# Swapping side chains on a minibinder for histidinol-phosphate aminotransferase 2

The starting design was a 73-residue minibinder with three helices, set against histidinol-phosphate aminotransferase 2 from *Cupriavidus pinatubonensis*. None of these binders was made or assayed, so every structure and outcome here is a computed prediction.

Target sequence: MSVVDPSLIERIIRDDVRAMGAYHVPDSHGLVKLDAMENPYRLPPALRSELAARLGEVALNRYPVPSSEALRAKLKEVMQVPAGMEVLLGNGSDEIISMLALAAARPGAKVMAPVPGFVMYAMSAQFAGLEFVGVPLRADFTLDRGAMLAAMAEHQPAIVYLAYPNNPTGNLFDAADMEAIVRAAQGSVCRSLVVVDEAYQPFAQESWMSRLTDFGNLLVMRTVSKLGLAGIRLGYVAGDPQWLEQLDKVRPPYNVNVLTEATALFALEHVAVLDEQAAQLRAERSRVAEGMAAHGGVTVFPSAANFLLARVPDAAQTFDRLLARKVLIKNVSKMHPLLANCLRVTVSTPEENAQFLEAFAASLQD

Starting binder: MTKEEIEKLEKKDLKKLRKMVDELIEQVYANDVGYEDMMAVLNQFYEIHKRYGPSESYNLIASRLHNAFANAY

The two are predicted to dock like this:
């Protein structure tokens, strides 16, 4: 029996909080989880033991160093950030997107990105009072340079996001189209900060990082999440110190956890291991794509990410049948008209990919 | 329009937004997010922000939607 007086709860807790329901997150226990672009690989056992010893030395009793200088220096070295450029850390790249929106939220300011794309660009903009302008991709999910340039001229966005490769479509945009947009945003069409989001760069093996010295209106944003470190919540943005000095003013001083910092430093000492795991996922990406494409009525779109987008005859049916077979993927079919009957599947271990391919074949049967 | 009338209208708009957000979150967990519903929700955030500014209730609703979409897409 509870000794809690319900009238005290009503007195203390805001009415709007009391009116809310708890999140009803579905139980995914026992499922082969291929829905969230997670990297399936852990550090090898020997490295996990070394990490444990390293973490045991962390001063848990102290707040993080606000500058994160050691981690920033290591990232610049390992990720080949050009000389003269800096990095700024976020508690995941979502925090960087939110900080950019907050910093740029002047009356009438707009954020632009191709659509379908990463939903957080629109959300962070709209929550901060900027208008989001989505520019449709072509039907094959390639970037429409003409539509982008026309929208940039009309809307004069403060920020243009270009995901490289794009989520949920998986593709890299044409480099000449990308460059035309960055150049057009230097004043000939509009004056915009262009942010290239490289969350999936380990699987693309392409990058705009070296172009930071070529364009004063360019930032490159990344995360360690897709290298198998999703759980430490670390993202970063690279660019000219003049931009990053402004963003740092809205960055929480202790936003990077001390265990996150220690883990990231350790992982960066062993980046070759993470790169090898990424190479295994790239090989499996090809195998899964071929396995899916073997079925009539299935189109598998090109991917430079750790996931595949496919169009199937009936996405809702295929999704339900996969789930009935304990395989969870992402149904993106209603997220944009261009994504009709599209499903997104994370590329995983050979074992989980084989389970998916078997269930996928069964789920397509009449 | 009086201060009281504005506060009443804002409360009504936020109540509607919260209901729209709850429905969209159900779509997220059902793996069935609809484009038009998503755009309508995002447009409502924009209009409320423009009309009233971001209240604590506004920020709570925004945080709630963000948390549902985070790591899901």
């Amino acid at each position: 029996m509870s000794v809690v007086d319900p009238s005290l709860i009503e007195r203390i807790i805001r009415d709007d909080v009391r009116a809310m329901g708890a999140y009803h997150v579905p139980d995914s226990h026992g499922l082969v989880k291929l829905d969230a672009m997670e990297n399936p690989y852990r550090l090898p056992p020997a490295l996990r033991s070394e990490l444990a010893a390293r973490l045991g030395e962390v001063a848990l009793n102290r707040y993080p160093v606000p500058s994160s200088e050691a981690l920033r220096a290591k990232l610049k070295e390992v990720m080949q950030v050009p000389a003269g450029m800096e990095v700024l850390l976020g508690n995941g790249s979502d925090e960087i997107i939110s900080m950019l929106a907050l910093a740029a939220a002047r009356p009438g300011a707009k954020v632009m990105a191709p659509v379908p794309g990463f939903v957080m660009y629109a959300m962070s903009a709209q929550f901060a009072g900027l208008e989001f302008v989505g520019v449709p991709l072509r039907a094959d999910f390639t970037l429409d340079r003409g539509a982008m340039l026309a929208a940039m001229a009309e809307h004069q966005p403060a920020i243009v996001y270009l995901a490289y490769p794009n989520n949920p479509t998986g593709n890299l945009f044409d480099a000449a189209d990308m460059e035309a947009i960055v150049r057009a945003a230097q004043g000939s069409v509009c004056r915009s900060l262009v942010v290239v989001d490289e969350a999936y760069q380990p699987f693309a093996q392409e990058s705009w990082m070296s172009r930071l010295t070529d364009f004063g209106n360019l930032l490159v944003m990344r995360t360690v999440s897709k290298l198998g470190l999703a759980g430490i919540r670390l993202g970063y943005v690279a660019g000219d110190p003049q931009w990053l000095e402004q963003l740092d003013k809205v960055r929480p001083p202790y936003n990077v956890n001390v265990l996150t910092e220690a883990t990231a430093l350790f992982a960066l000492e062993h980046v070759a291991v993470l790169d090898e795991q990424a190479a295994q996922l790239r090989a499996e990406r090809s195998r899964v794509a071929e396995g899916m494409a073997a079925h009539g009525g299935v189109t598998v779109f090109p991917s430079a990410a750790n996931f595949l987008l496919a169009r199937v005859p009936d996405a809702a049916q295929t999704f339900d049948r996969l789930l009935a077979r304990k395989v969870l993927i992402k149904n993106v079919s209603k997220m944009h008209p261009l994504l009709a009957n599209c499903l997104r599947v994370t590329v995983s271990t050979p074992e989980e990919n084989a389970q998916f391919l078997e269930a996928f074949a069964a789920s397509l049967q009449d | 329009m009086t201060k009281e009338e504005i506060e009443k209208l804002e409360k009504k708009d936020l109540k509607k937004l919260r209901k729209m957000v709850d429905e969209l979150i159900e779509q997220v967990y059902a793996n069935d997010v609809g484009y038009e519903d998503m755009m309508a929700v995002l447009n409502q955030f924009y209009e409320i922000h423009k009309r009233y500014g971001p209240s604590e209730s506004y920020n709570l609703i925004a945080s709630r939607l963000h948390n549902a979409f985070a790591n899901a897409y």

The binder's second and third helices gathered L42, F45, A62, L65 and F69 around a hydrophobic target patch centred on M123 and F127. Binder residues Y29, R64 and N67 met a target loop around Y23. The stretch from binder N31 to Y35 lay along target residues 329 to 337, and the binder's tail reached target K330.

Each step made one swap in the parent, meaning the best design up to that point, and was judged against it.

## Step 1: A to K at position 70

Binder A70, just past the third helix, only grazed target D94. Lysine was predicted to be harmless but no improvement, and the parent stayed. Its positive charge landed near target R233, while binder M38 and L42 gained contacts with target V119 and Q126, respectively. Those gains may have offset the repulsion.

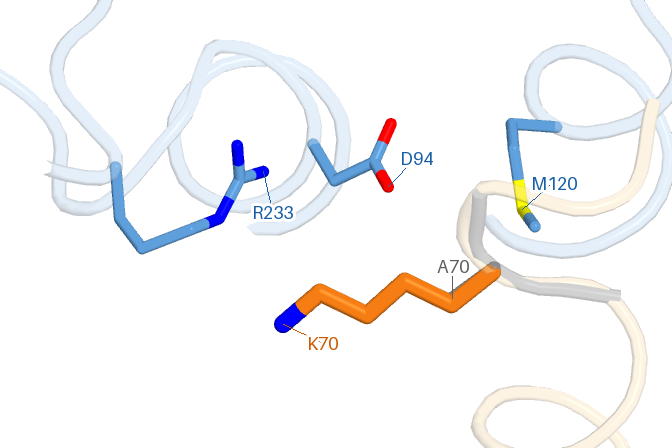
A to K at position 70, with the old side chain in gray, the new one in orange, and target D94, M120 and R233 in blue. The close-ups each come from a single predicted structure, whose polar contacts are dashed; the discussion ignores those that don't recur across predictions.

## Step 2: E to M at position 10

Binder E10 sat in the first helix with no lasting contact with the target. Predicted affinity fell with methionine, which made no lasting contact either. Elsewhere, binder M38 gained packing against target V119, and binder R64 lost its packing against target Y23. The effect was presumably indirect, and the contacts left its cause unclear.

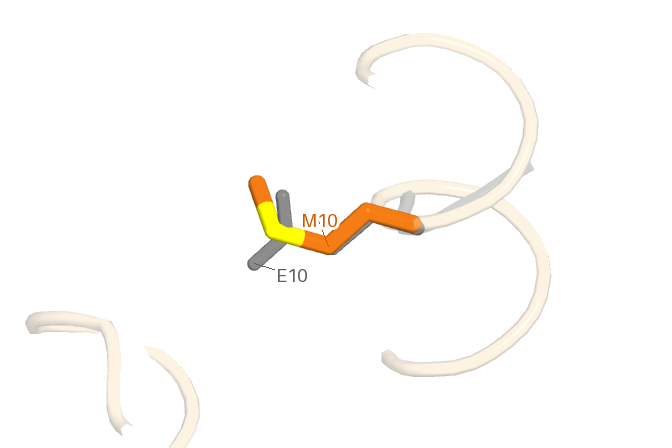
E to M at position 10, with no target residue near enough to be drawn.

## Step 3: Y to L at position 29

Binder Y29, late in the first helix, lay across target Y23, H24, V25 and P26. The swap was predicted to be harmful. Leucine reached only Y23 and P26 of that loop. Binder I25 picked up a contact with target Y23, but binder R64 and N67 lost their hydrogen bonds to it. The broad ring may have helped seat the loop, though these losses alone need not explain the outcome.

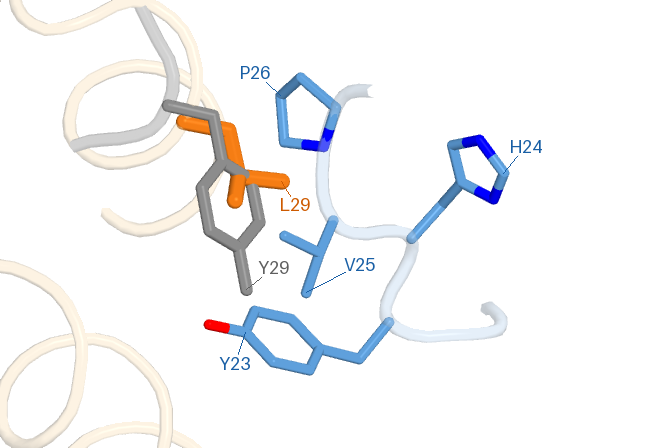
Y to L at position 29, beside target Y23, H24, V25 and P26.

## Step 4: H to V at position 66

In the third helix, binder H66 rested against target M120. Valine lowered predicted affinity, even though it kept that contact and added target M123 and F127. The contacts did not account for the drop. One possibility is that valine, which branches close to the backbone, suited the helix less well.

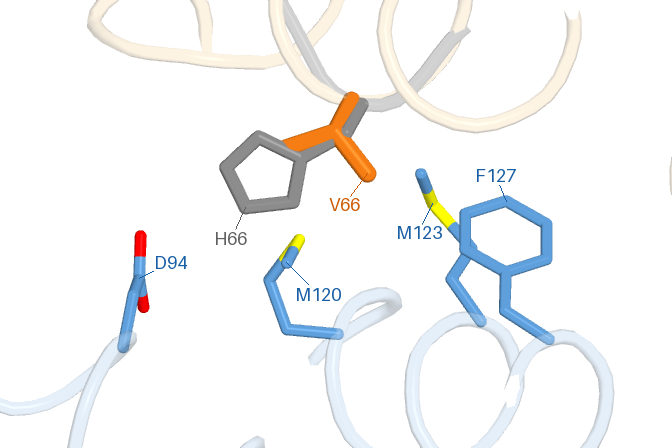
H to V at position 66, with target D94, M120, M123 and F127.

## Step 5: L to F at position 60

Binder L60, also in the third helix, leaned on target M20. Predicted affinity went down with phenylalanine. The ring reached target D16 and V17 as well as M20, and binder R18 and I25 gained contacts too. The extra bulk may have shifted how the helices sat, giving a wider interface without a better fit.

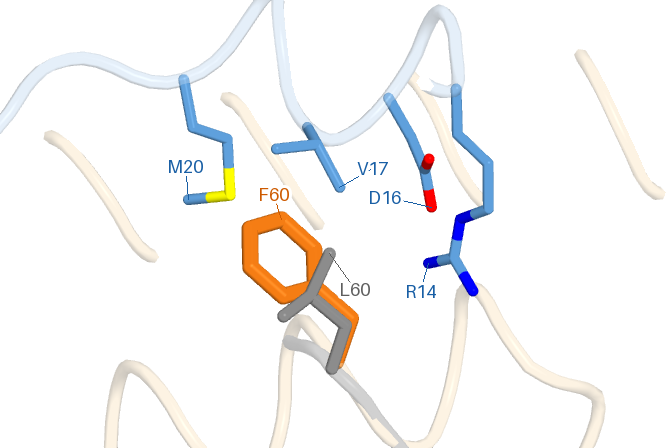
L to F at position 60, near target R14, D16, V17 and M20.

## Step 6: N to G at position 31

Binder N31, in the loop after the first helix, nestled against target F319, K330 and N331 and hydrogen-bonded to the backbone of I329 and N331. Glycine was predicted to be very harmful, and the binder could no longer be placed reliably on the target. Removing the side-chain amide probably took away an anchor while also making the loop more flexible.

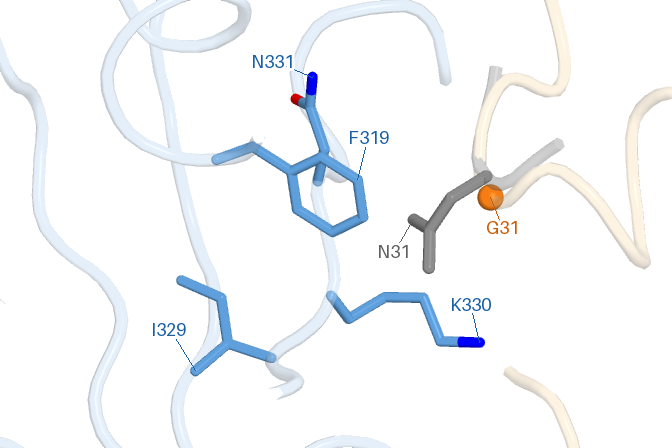
N to G at position 31, with target F319, I329, K330 and N331.

## Step 7: R to E at position 64

From the third helix, binder R64 touched target M20 and Y23. It also hydrogen-bonded to the backbone of target G21 and, through its own backbone, to Y23. Reversing the charge made predicted affinity fall. Glutamate kept the packing but lost both bonds. Its carboxylate cannot donate a hydrogen bond to a backbone carbonyl as arginine can, which likely mattered more than the packing gained by binder L42 and L60.

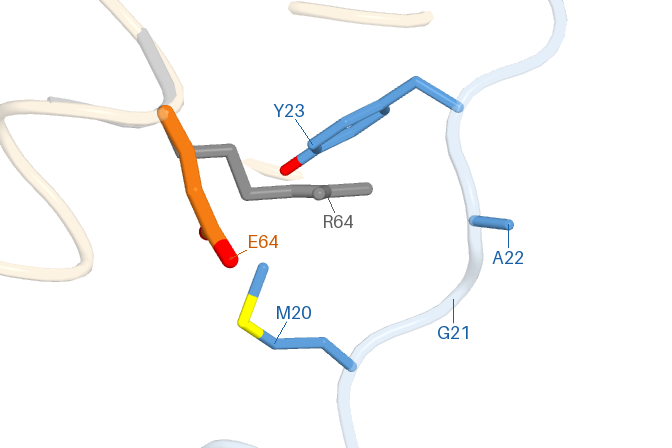
R to E at position 64, alongside target M20, G21, A22 and Y23.

## Step 8: A to Y at position 72

Binder A72, in the tail, used its backbone to hydrogen-bond to target K330. Tyrosine was predicted to be harmful. It lay against target K330 and M335, and its backbone bonded to target R344, while binder N71 took over the bond to K330. Making room for the ring may have pushed the tail into a poorer arrangement.

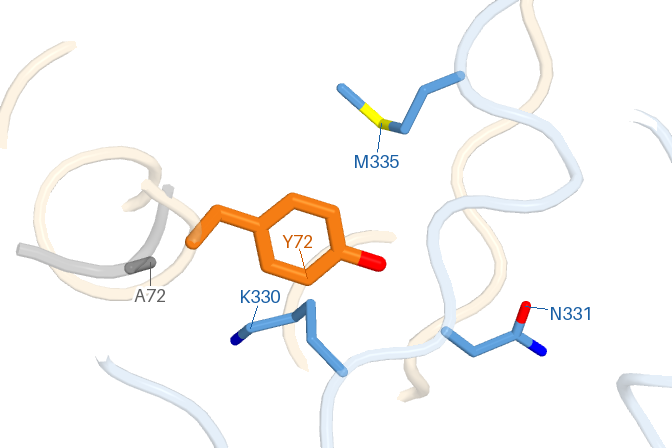
A to Y at position 72, with target K330, N331 and M335.

## Step 9: A to P at position 72

The same alanine, with its backbone bond to target K330, was next replaced by proline. Predicted affinity dropped. Proline touched target A36, but the bond to K330 disappeared, as did binder V33's contact with target M335 and binder N67's bond to target Y23. Its ring restricts the backbone and probably redirected the tail.

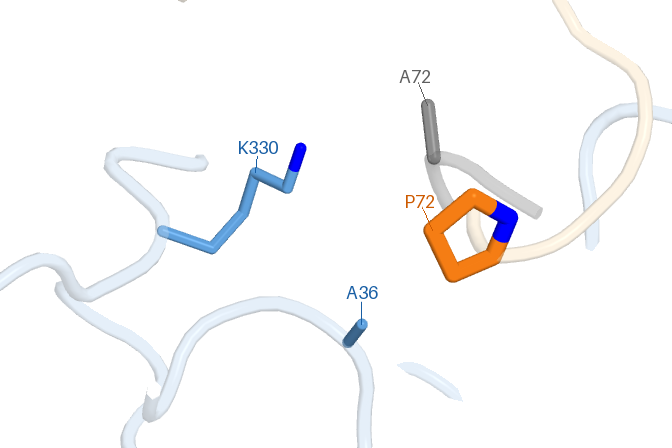
A to P at position 72, near target A36 and K330.

## Step 10: A to F at position 72

Phenylalanine then took the place of binder A72, whose backbone held target K330. This swap was predicted to be harmful too. The bond survived and binder I25 gained a contact with target Y23, so the contacts offered no clear cause. Together, the swaps here suggested that the tail preferred a small residue with an ordinary backbone.

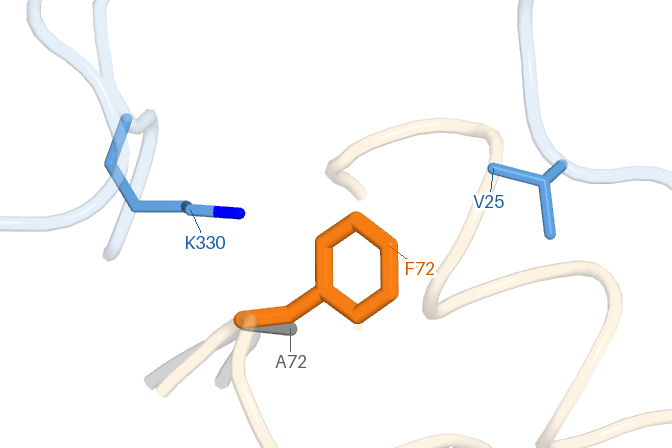
A to F at position 72, with target V25 and K330.

## Step 11: N to Q at position 31

Binder N31 sat against target F319, K330 and N331, bonding to the backbone of I329 and N331. Glutamine offers the same amide on a chain one carbon longer. Predicted affinity rose, and this design became the parent. Q31 kept both hydrogen bonds and the packing with target F319 and K330, though not with N331. The longer reach may have let the amide meet the backbone at a more comfortable angle.

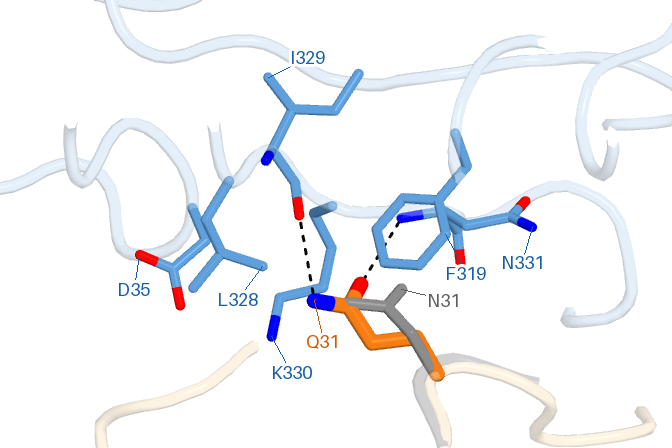
N to Q at position 31, among target D35, F319, L328, I329, K330 and N331.

## Step 12: L to I at position 65

Binder L65 pressed from the third helix into target M123 and F127. Its isomer isoleucine was predicted to be harmful. It only brushed those two residues, and although binder M38 and F45 gained contacts nearby, binder Y46 lost target G129. Moving the branch toward the backbone apparently left the patch less well filled, so shape seemed to count as well as hydrophobicity.

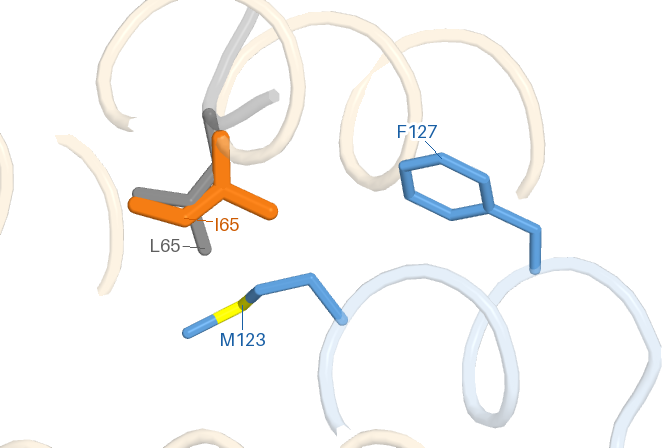
L to I at position 65, facing target M123 and F127.

## Step 13: S to R at position 57

Early in the third helix, binder S57 hydrogen-bonded to target D16. Predicted affinity held about level with arginine, and the swap was not kept. The new side chain skimmed target R14 and D16 without forming a salt bridge. A new hydrogen bond between binder N43 and target Q126 may have made up for the lost one.

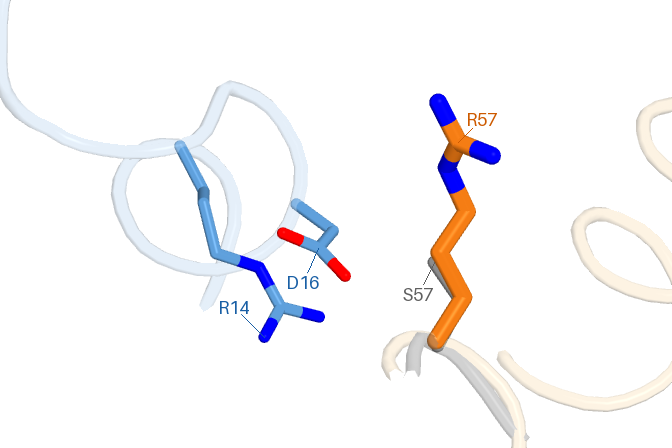
S to R at position 57, near target R14 and D16.

## Step 14: G to D at position 34

Binder G34, in the loop leading into the second helix, made only glancing contact with target K334. Aspartate was predicted to be helpful and joined Q31 in the parent. Its own contact with K334 remained marginal, but binder N43 and the backbone of binder L42 gained hydrogen bonds to target Q126. Replacing a flexible glycine may have steadied the loop and the helix after it. Attraction to the nearby lysine could also have contributed.

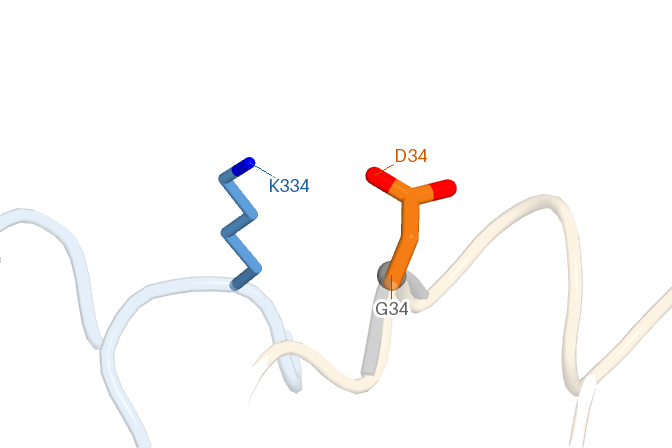
G to D at position 34, beside target K334.

## Step 15: Q to R at position 31

Binder Q31 lay against target F319 and K330 and bonded to the backbone of I329 and N331. With arginine, predicted affinity fell sharply, and no dependable binding arrangement emerged. Arginine is longer, carries a positive charge and lacks the amide's acceptor oxygen. Since glycine had also fared badly, the site seemed to need a neutral group able both to donate and to accept hydrogen bonds.

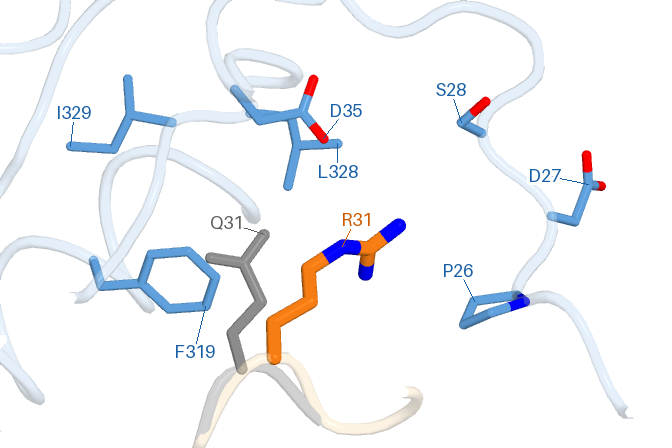
Q to R at position 31, with target P26, D27, S28, D35, F319, L328 and I329.

## Step 16: N to G at position 71

In this parent, binder N71 in the tail hydrogen-bonded to target R233. Glycine was predicted to be harmless, with no gain to carry forward. The bond was gone, leaving only a faint contact with target A36. That bond was perhaps worth little, as often happens when water can satisfy both partners.

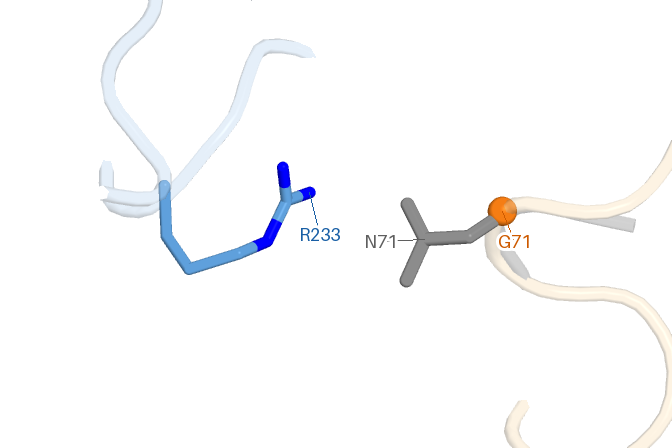
N to G at position 71, next to target R233.

## Step 17: Y to I at position 29

Binder Y29 still spanned target Y23 through P26. Isoleucine left predicted affinity about unchanged, and the parent kept its tyrosine. Like leucine, it reached only target Y23 and P26, and binder R64 and N67 lost their bonds to Y23. R64 also lost its packing there, while binder I25 and A68 gained some. The A68 contact or the changed parent might explain why isoleucine was tolerated when leucine was not, but these steps could not separate the two.

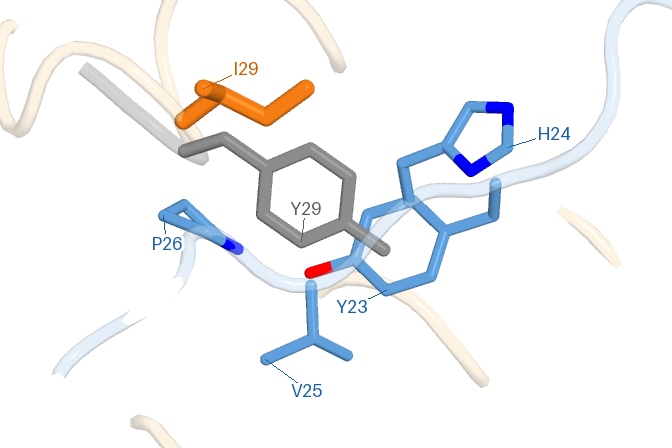
Y to I at position 29, against target Y23, H24, V25 and P26.

## The resulting design

The best design came from step 14 and carried two swaps, N to Q at position 31 and G to D at position 34. Its predicted affinity was far above that of the start, and its interface was modelled with confidence.

Final binder: MTKEEIEKLEKKDLKKLRKMVDELIEQVYAQDVDYEDMMAVLNQFYEIHKRYGPSESYNLIASRLHNAFANAY

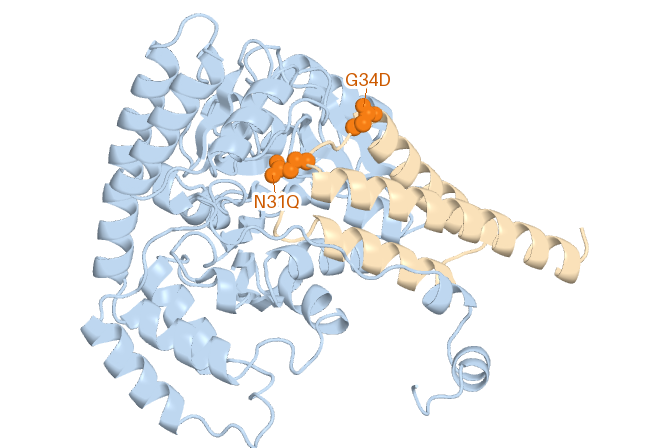
The whole final complex, with the target in pale blue, the binder in pale orange, and the changed side chains Q31 and D34 as orange spheres.

## What this target wants from a binder

Above all, the predictions favored an amide at binder position 31, bonding to the backbone of target I329 and N331. Glutamine did better than asparagine, while glycine and arginine caused the largest predicted losses. In the same loop, aspartate was preferred over glycine at position 34. Binder D32, V33 and Y35 held the neighbouring target stretch from K334 to P337, though they were never varied.

Along the third helix, the predictions favored leucine at 65 against target M123 and F127, leucine at 60 against target M20, histidine at 66 against target M120, and arginine at 64 to reach the backbone of target G21. Tyrosine at 29 covered the target's Y23 loop most fully, although isoleucine matched it in the later parent. Positions 57, 70 and 71 each tolerated the one alternative tried.

The predictions argued against isoleucine at 65, valine at 66, phenylalanine at 60, glutamate at 64, leucine at 29, and aromatics or proline in place of alanine at 72. Even methionine at 10, away from the interface, was disfavored. Several of these swaps added contacts and still lowered predicted affinity, whereas both gains came from modest changes to one short loop that preserved its hydrogen bonds to the target.